Fitting a nanobody to a bacterial monooxygenase

A glutamate sits on one helix of the target, a monooxygenase from Pseudomonadota, carrying a negative charge right beside greasy isoleucine, methionine and leucine side chains. A neighbouring loop and the end of another helix complete the site. Every structure and binding effect here is predicted by computer, and none is measured in a laboratory.

Target sequence: MATVLVRYHLSNIPPRSDVMEIMMLSAQNKFKGLPHLHSKQFCYDEKTGDGLSVYLWDSRANAEAFFTKEFIDNFTEKFGAVPSLEYYDTLLTVDNRVGDIVVEE

Starting nanobody: QVQLQESGGGLVQPGGSLRLSCAASGRTDSIYGMSWFRQAPGKEREFVAVASWSTTSAFYADSVQGRFTVSRDDAKNTVYLQMNSLKPEDTAVYYCAILYNERNGRWERYWGQGTQVTVSS

Modelled complex:
Amino acid sequence: MATVLVRYHLSNIPPRSDVMEIMMLSAQNKFKGLPHLHSKQFCYDEKTGDGLSVYLWDSRANAEAFFTKEFIDNFTEKFGAVPSLEYYDTLLTVDNRVGDIVVEE
Amino acid sequence: QVQLQESGGGLVQPGGSLRLSCAASGRTDSIYGMSWFRQAPGKEREFVAVASWSTTSAFYADSVQGRFTVSRDDAKNTVYLQMNSLKPEDTAVYYCAILYNERNGRWERYWGQGTQVTVSS
């Protein structure tokens, strides 16, 4: 399991409702049912224009296969700056919606 | 610049149907999505639906899911809102809106003028 943090900034700081529409369409078009992706959290601070996406992937290799140069270039064009990407091994998960502690492999 | 022209509002009985239209003109090459919002008297404007400009994806508010459908005519740069099984609670001014990606990290919203929908016996 791998966690990826993607940080970005929207330069004209659009209101939360506008960003929600971007996120809803992105979720429907790209992420719902995406193989190897366990979850994605879409976060935005409308006071600063800062965005954060938190991905949980089944492996680092599959995460790296998703974050291609083409993906990063398209993202950069859309948001005006290169996003920051950080990769972490996910060792342990607590998910109280299913009521369990998961040791990740 | 982008300009929006909406039409199709009117008076309809409960259980009836209406189809709203919203045509976009001008710089349409950077439109990301086209949305419908509504505002009932004395209430805040609320989201109804959004259609992706480049794909067939759409997202709906829970209150209209299964009754309203968005569709698009690419040749006319027009989005439609088909409203079925209308209820008195659907009475509102309906606004077309677009979300425009100006590139370089800028995102702008543009609104139409609104069209009245009245659902009454």

Numbering runs sequentially along each chain, with no antibody scheme. The glutamate is the target's E21. Each round mutates the nanobody that is the best design so far and is judged against it.

1. What is the expected effect of Y32W, A51L, G105P and R106T on binding? They are expected to diminish it, and the variant has no reliable pose. In the starting binder, Y32 in CDR1 rests against target I22 and K78, A51 grazes L25, R106 touches N12, and G105 forms a backbone hydrogen bond with S11. Proline lacks a backbone NH and stiffens a loop, but any of the four could be responsible.

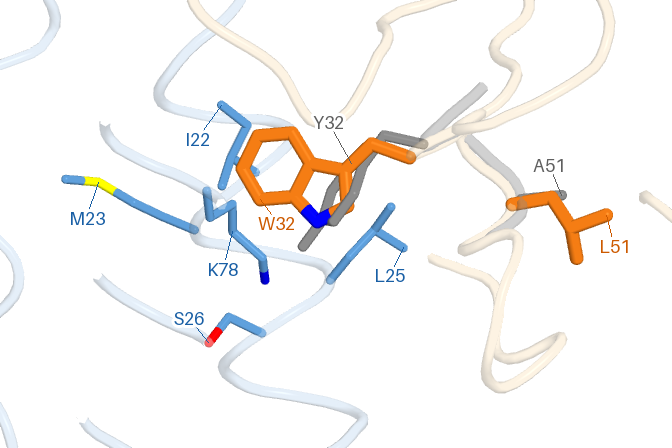
Y32W and A51L overlaid on the earlier pose near target I22, L25 and K78, with old side chains gray, new ones orange and target residues blue. These views use one predicted model apiece and draw its polar contacts as dashes; some don't hold up in repeat predictions, and the text doesn't count them.

2. Is the variant with S35F, L99H, R103N and R109Y better, worse or a tie? Far worse, by prediction, with no trustworthy pose. Binder S35 in CDR1 hydrogen-bonds to target E21. In CDR3, L99 lies against D18 and I22, R109 forms salt bridges with D18 and E21, and R103 has no stable contact. The new side chains probably leave both acids poorly partnered.

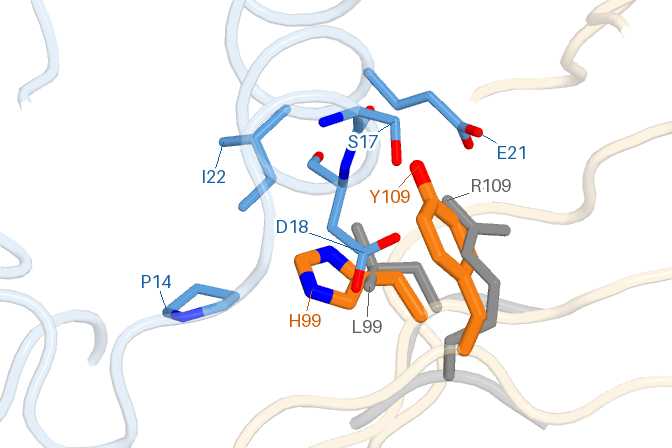
R109Y and L99H overlaid on the earlier pose near target D18, E21 and I22.

3. How do Y32I, F59A, N101L and R106N affect affinity? Predicted affinity increases greatly, and all four are carried forward. Binder I32 keeps target I22 but leaves K78. In CDR2, the small A59 reaches L25 and Q28 as well as M24. L101 settles against F79 and G80, where asparagine only brushed K78, and N106 adds a hydrogen bond to S11. The binder's bond to N29 passes from S57 to the A58 backbone, while G105 loses its bond to S11. A closer nonpolar fit may explain the gain.

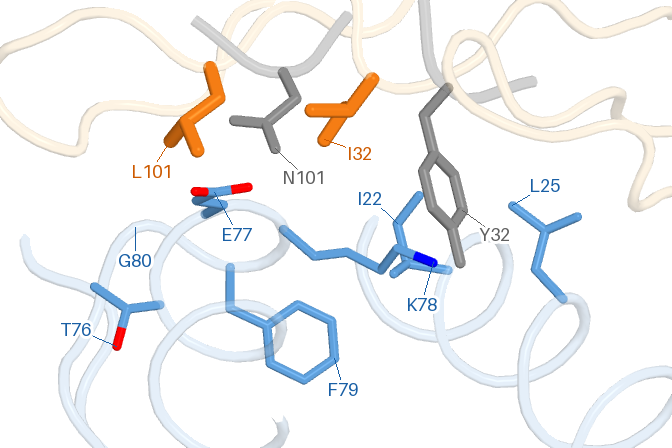
Y32I and N101L near target I22, K78, F79 and G80.

4. Do N106F and R109T weaken binding? Yes, the prediction is far weaker, and no dependable pose emerges. Phenylalanine cannot make binder N106's side-chain hydrogen bond to target S11, and neutral threonine cannot replace R109's salt bridges with D18 and E21.

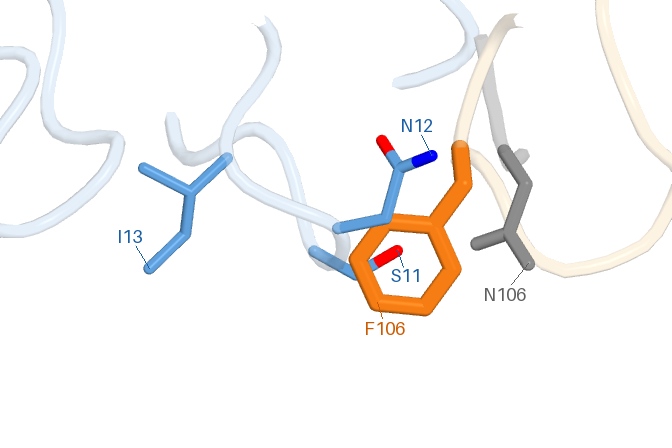
N106F overlaid on the earlier pose near target S11 and N12.

5. What should we expect from N104G with R109Y? Binding is expected to diminish sharply, again without a credible pose. Binder N104 only skims target S11, so losing R109's charge beside D18 and E21 is the likelier cause, although glycine may also loosen the loop.

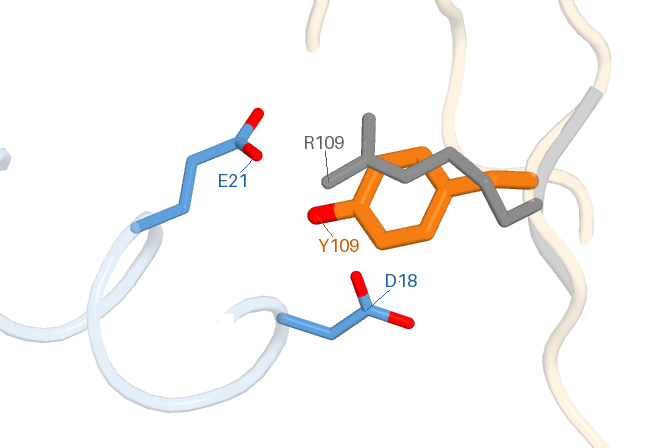
R109Y overlaid on the earlier pose near target D18 and E21.

6. Would you call S35T with L99F better, worse or a tie? It is computed to be far worse, and its pose is uncertain. Threonine keeps the hydroxyl that binder S35 offers target E21, and phenylalanine stays hydrophobic like L99 against D18 and I22. Both add bulk, however, which suggests there is little spare room here.

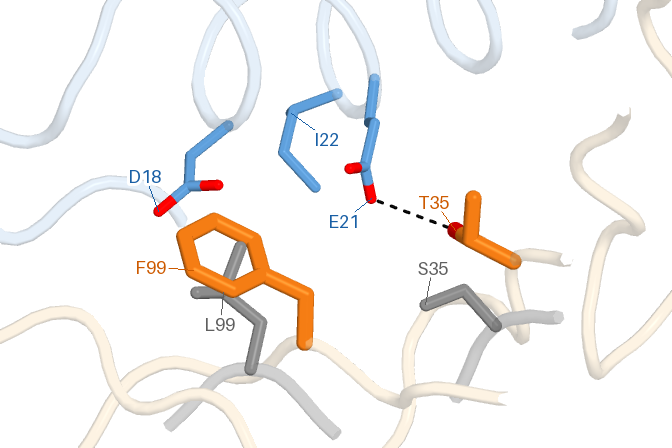
L99F and S35T near target D18, E21 and I22.

7. What do I32M, S35E, L99I and W107R do to affinity? Modelled affinity decreases greatly, with no convincing pose. Binder W107 in CDR3 spans target L10, P14, D18, V19, I22 and F79 and hydrogen-bonds to N12 and the F79 backbone. Arginine seems ill suited to this largely nonpolar pocket, and E35 would face the like-charged E21. The milder changes, both at positions touching I22, cannot be judged separately.

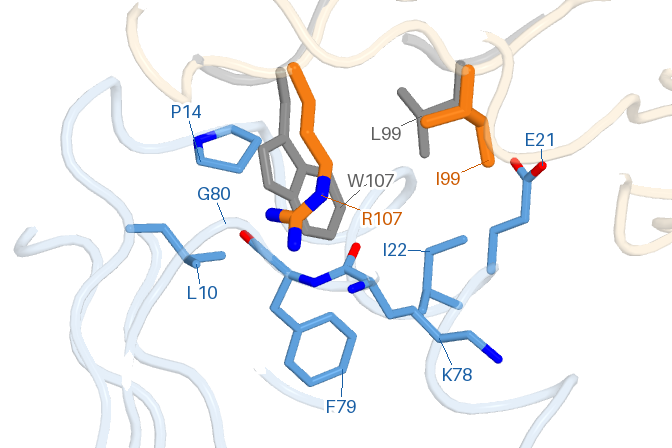
W107R and L99I overlaid on the earlier pose near target P14, I22 and F79.

8. Do G33S and A58T weaken binding? No, they are predicted to strengthen it, and both are kept. Binder G33 had no lasting contact, whereas S33 gives target E21 another hydrogen bond, a plausible source of the gain. T58 retains the backbone bond to N29. Elsewhere, binder R109 now also presses against D18, and F47 leaves E21.

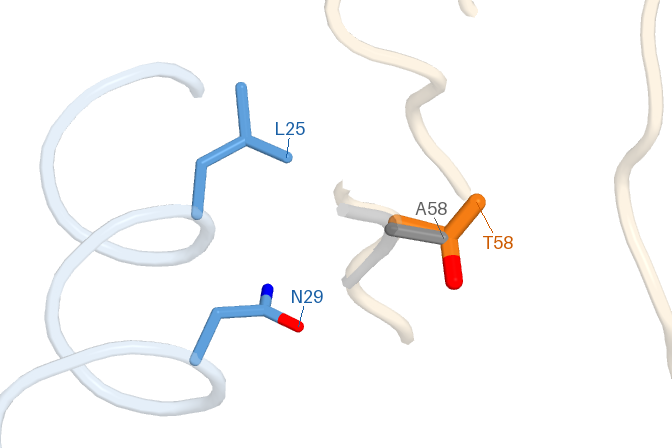
A58T near target L25 and N29.

9. What effect is expected from A59F and N106Y? They are expected to diminish binding. Binder F59 still touches target M24 and Q28 but loses L25, and Y106 keeps N12 without bonding to S11. Hydrogen bonds from binder S35 to E21 and from the Y60 backbone to Q28 also vanish, as does R109's packing on D18. The ring at 59 may prop the binder away from the helix.

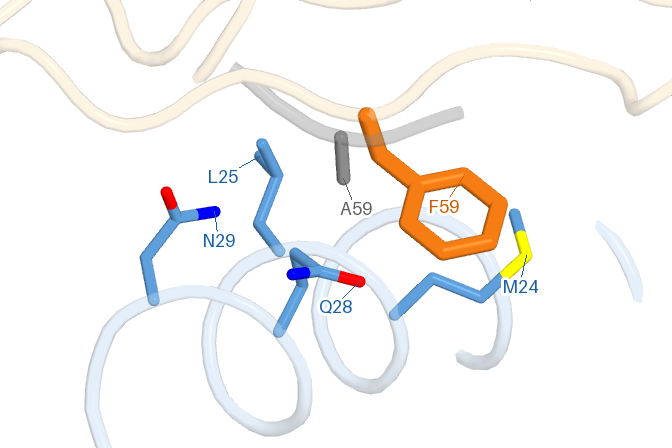
A59F near target M24, L25 and Q28.

10. Better, worse or a tie for S35A, S52M, W107L and R109K? Far worse in the prediction, with no settled pose. Binder S35 loses the hydroxyl that bonds to target E21, S52 grows beside L25, and W107 shrinks in its pocket. Lysine keeps R109's charge but lacks the forked tip that may help it span D18 and E21.

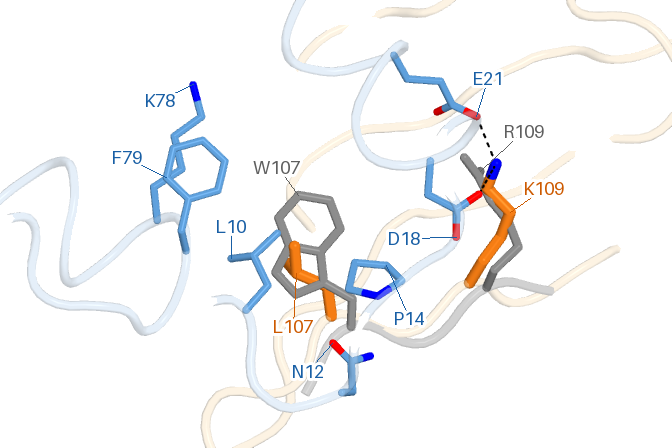
W107L and R109K overlaid on the earlier pose near target P14, D18, E21 and F79.

11. How does affinity respond to I32M and S52D? Predicted affinity increases, so both go forward. Binder M32 leans on target I22 as isoleucine did. In CDR2, D52 keeps serine's contact with L25 and adds a salt bridge to K78. The charge pair is the visible gain, though methionine could contribute too.

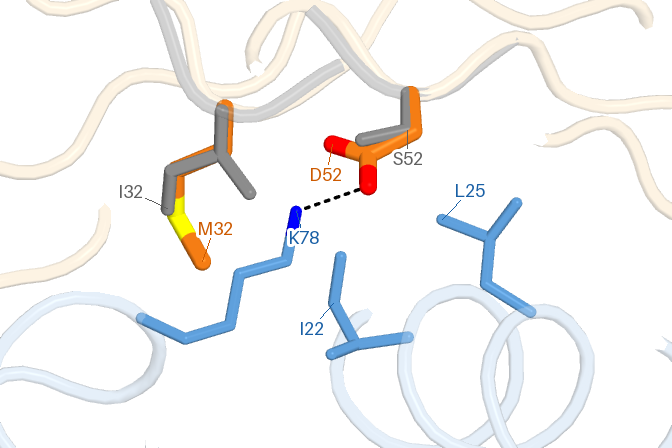
I32M and S52D near target I22, L25 and K78.

12. Do T58Y and A59G weaken binding? Yes, by prediction they do. Binder Y58 preserves the backbone bond to target N29. G59, however, loses M24 and only grazes L25, Q28 and N29, and binder F47 also leaves M24. Alanine's methyl group seems to fill a space that glycine leaves empty.

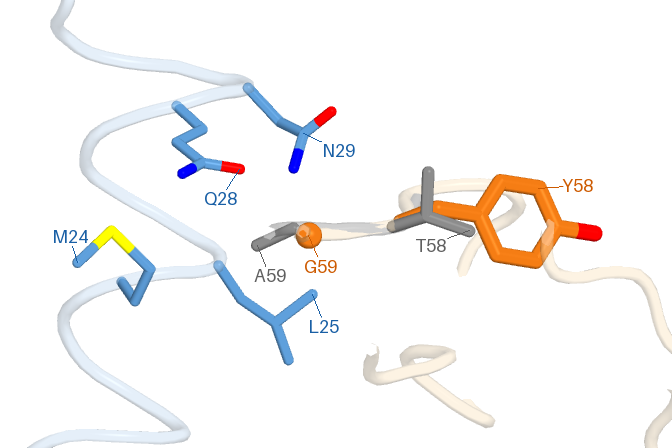
A59G and T58Y near target M24, L25, Q28 and N29.

13. What is expected of S35R with R109N? Binding is expected to diminish greatly. Binder R35 takes over the salt bridges with target D18 and E21, N109 hydrogen-bonds to D18, and M32 reaches F79. Yet binder F47 and A59 both lose M24. Supplying the charge from this position apparently disturbs the neighbouring fit.

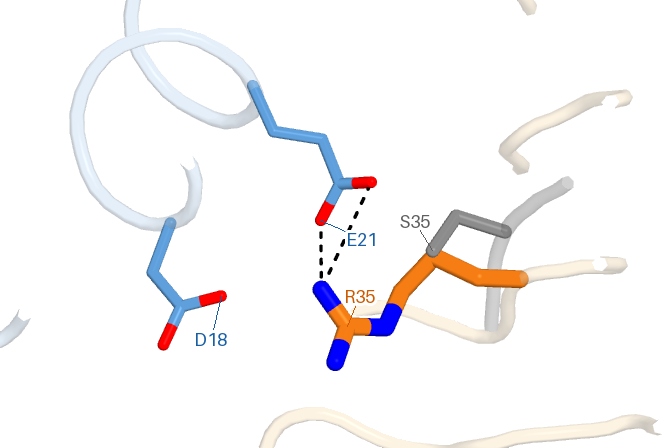
S35R near target D18 and E21.

14. Is D52S with N106Y better, worse or a tie? The prediction is roughly a tie, so the best design so far stands. Binder S52 keeps target L25 but loses the K78 salt bridge, and Y106 keeps N12 but loses the S11 hydrogen bond. Neither polar link looks essential, which also points to A59F as the likelier problem in round 9.

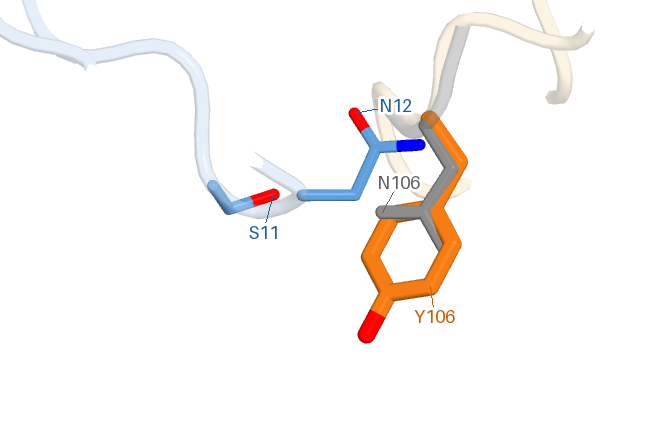
N106Y near target S11 and N12.

15. What happens to affinity with T58A, L101K, N106S and W107L? Computed affinity decreases steeply. Binder L107 retains only target P14 and the backbone bond to N12, probably the main cost. K101 trades F79 and G80 for K78 and a hydrogen bond to the E77 backbone. S106 loses the S11 bond, while A58 still holds N29. Binder M32 gains K78, and F47 leaves M24.

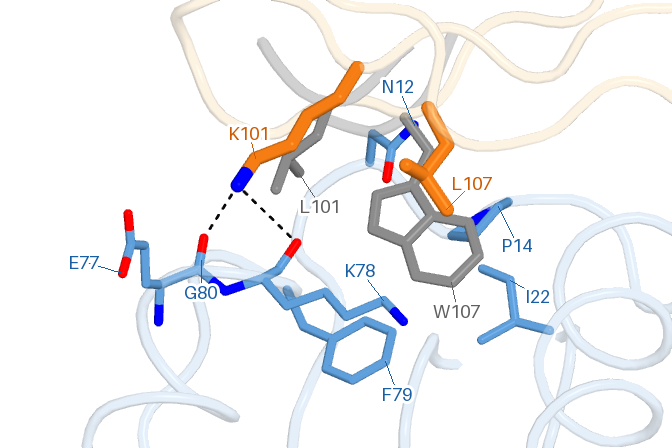
W107L and L101K near target P14, E77, K78 and F79.

16. Do L99P, L101D, N104G and G105Y weaken binding? Yes, modelled binding is weaker. Binder Y105 takes L101's place against target F79 and G80, but P99, D101 and G104 make no stable contact. Binder M32 loses I22, S33 its E21 bond and D52 its K78 bridge. New framework contacts, F37 with S17 and E21 and F47 with M20, apparently cannot compensate.

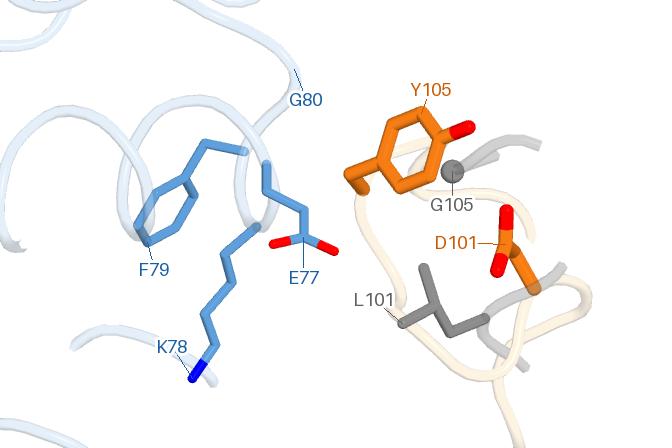
G105Y and L101D near target F79 and G80, with the old binder laid onto the new pose.

17. What is the expected effect of M32R, S33M, L101V and W107D? They are expected to diminish binding, and the pose shifts. Binder R32 leaves target I22 for the like-charged K78, and M33 touches E21 and I22 without a hydrogen bond. V101 and D107 lose their hold on the target, as does L99, and D52's bridge breaks. Binder F37 gains S17 and E21, but binder E44 nears target E46. Lost packing and charge repulsion probably both matter.

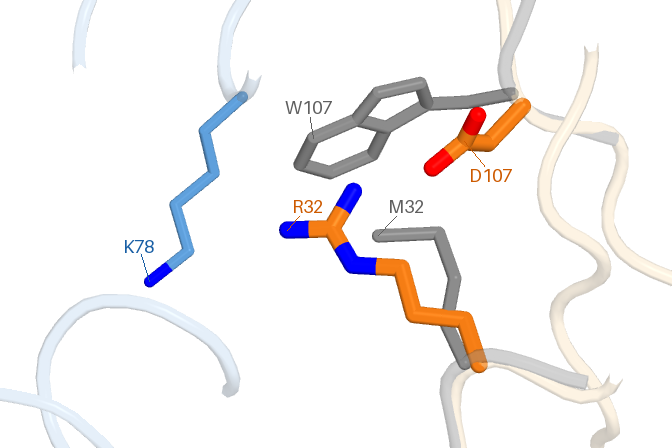
W107D and M32R with target K78, the old binder laid onto the new pose.

The best design overall comes from round 11 and carries Y32M, G33S, S52D, A58T, F59A, N101L and R106N. It is predicted to bind far better than the start, with a confidently modelled interface.

Final nanobody: QVQLQESGGGLVQPGGSLRLSCAASGRTDSIMSMSWFRQAPGKEREFVAVADWSTTSTAYADSVQGRFTVSRDDAKNTVYLQMNSLKPEDTAVYYCAILYLERNGNWERYWGQGTQVTVSS

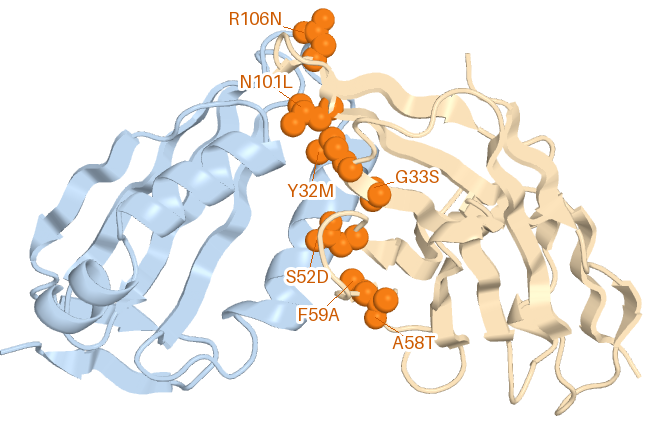
The whole final complex, with the target pale blue, the binder pale orange and side chains that differ from the start as orange spheres.

What does this target want? Mutations always come in groups here, so each preference is an inference. For target D18 and E21, the predictions favor arginine at binder position 109 and small hydroxyl-bearing serines at 33 and 35. For the nonpolar surface from P14 to I22 and F79, they favor tryptophan at 107, leucines at 99 and 101, and methionine or isoleucine at 32. Alanine at 59 suits M24, L25 and Q28, alongside backbone hydrogen bonds from 58 and 60. The polar links from D52 to target K78 and from N106 to S11 appear optional.

The predictions argue against replacing binder S35, L99, W107 or R109, since every variant that does so fares worse, even with similar side chains. They also disfavor a ring or a glycine at 59, charged residues at 101, and a positive charge next to target K78.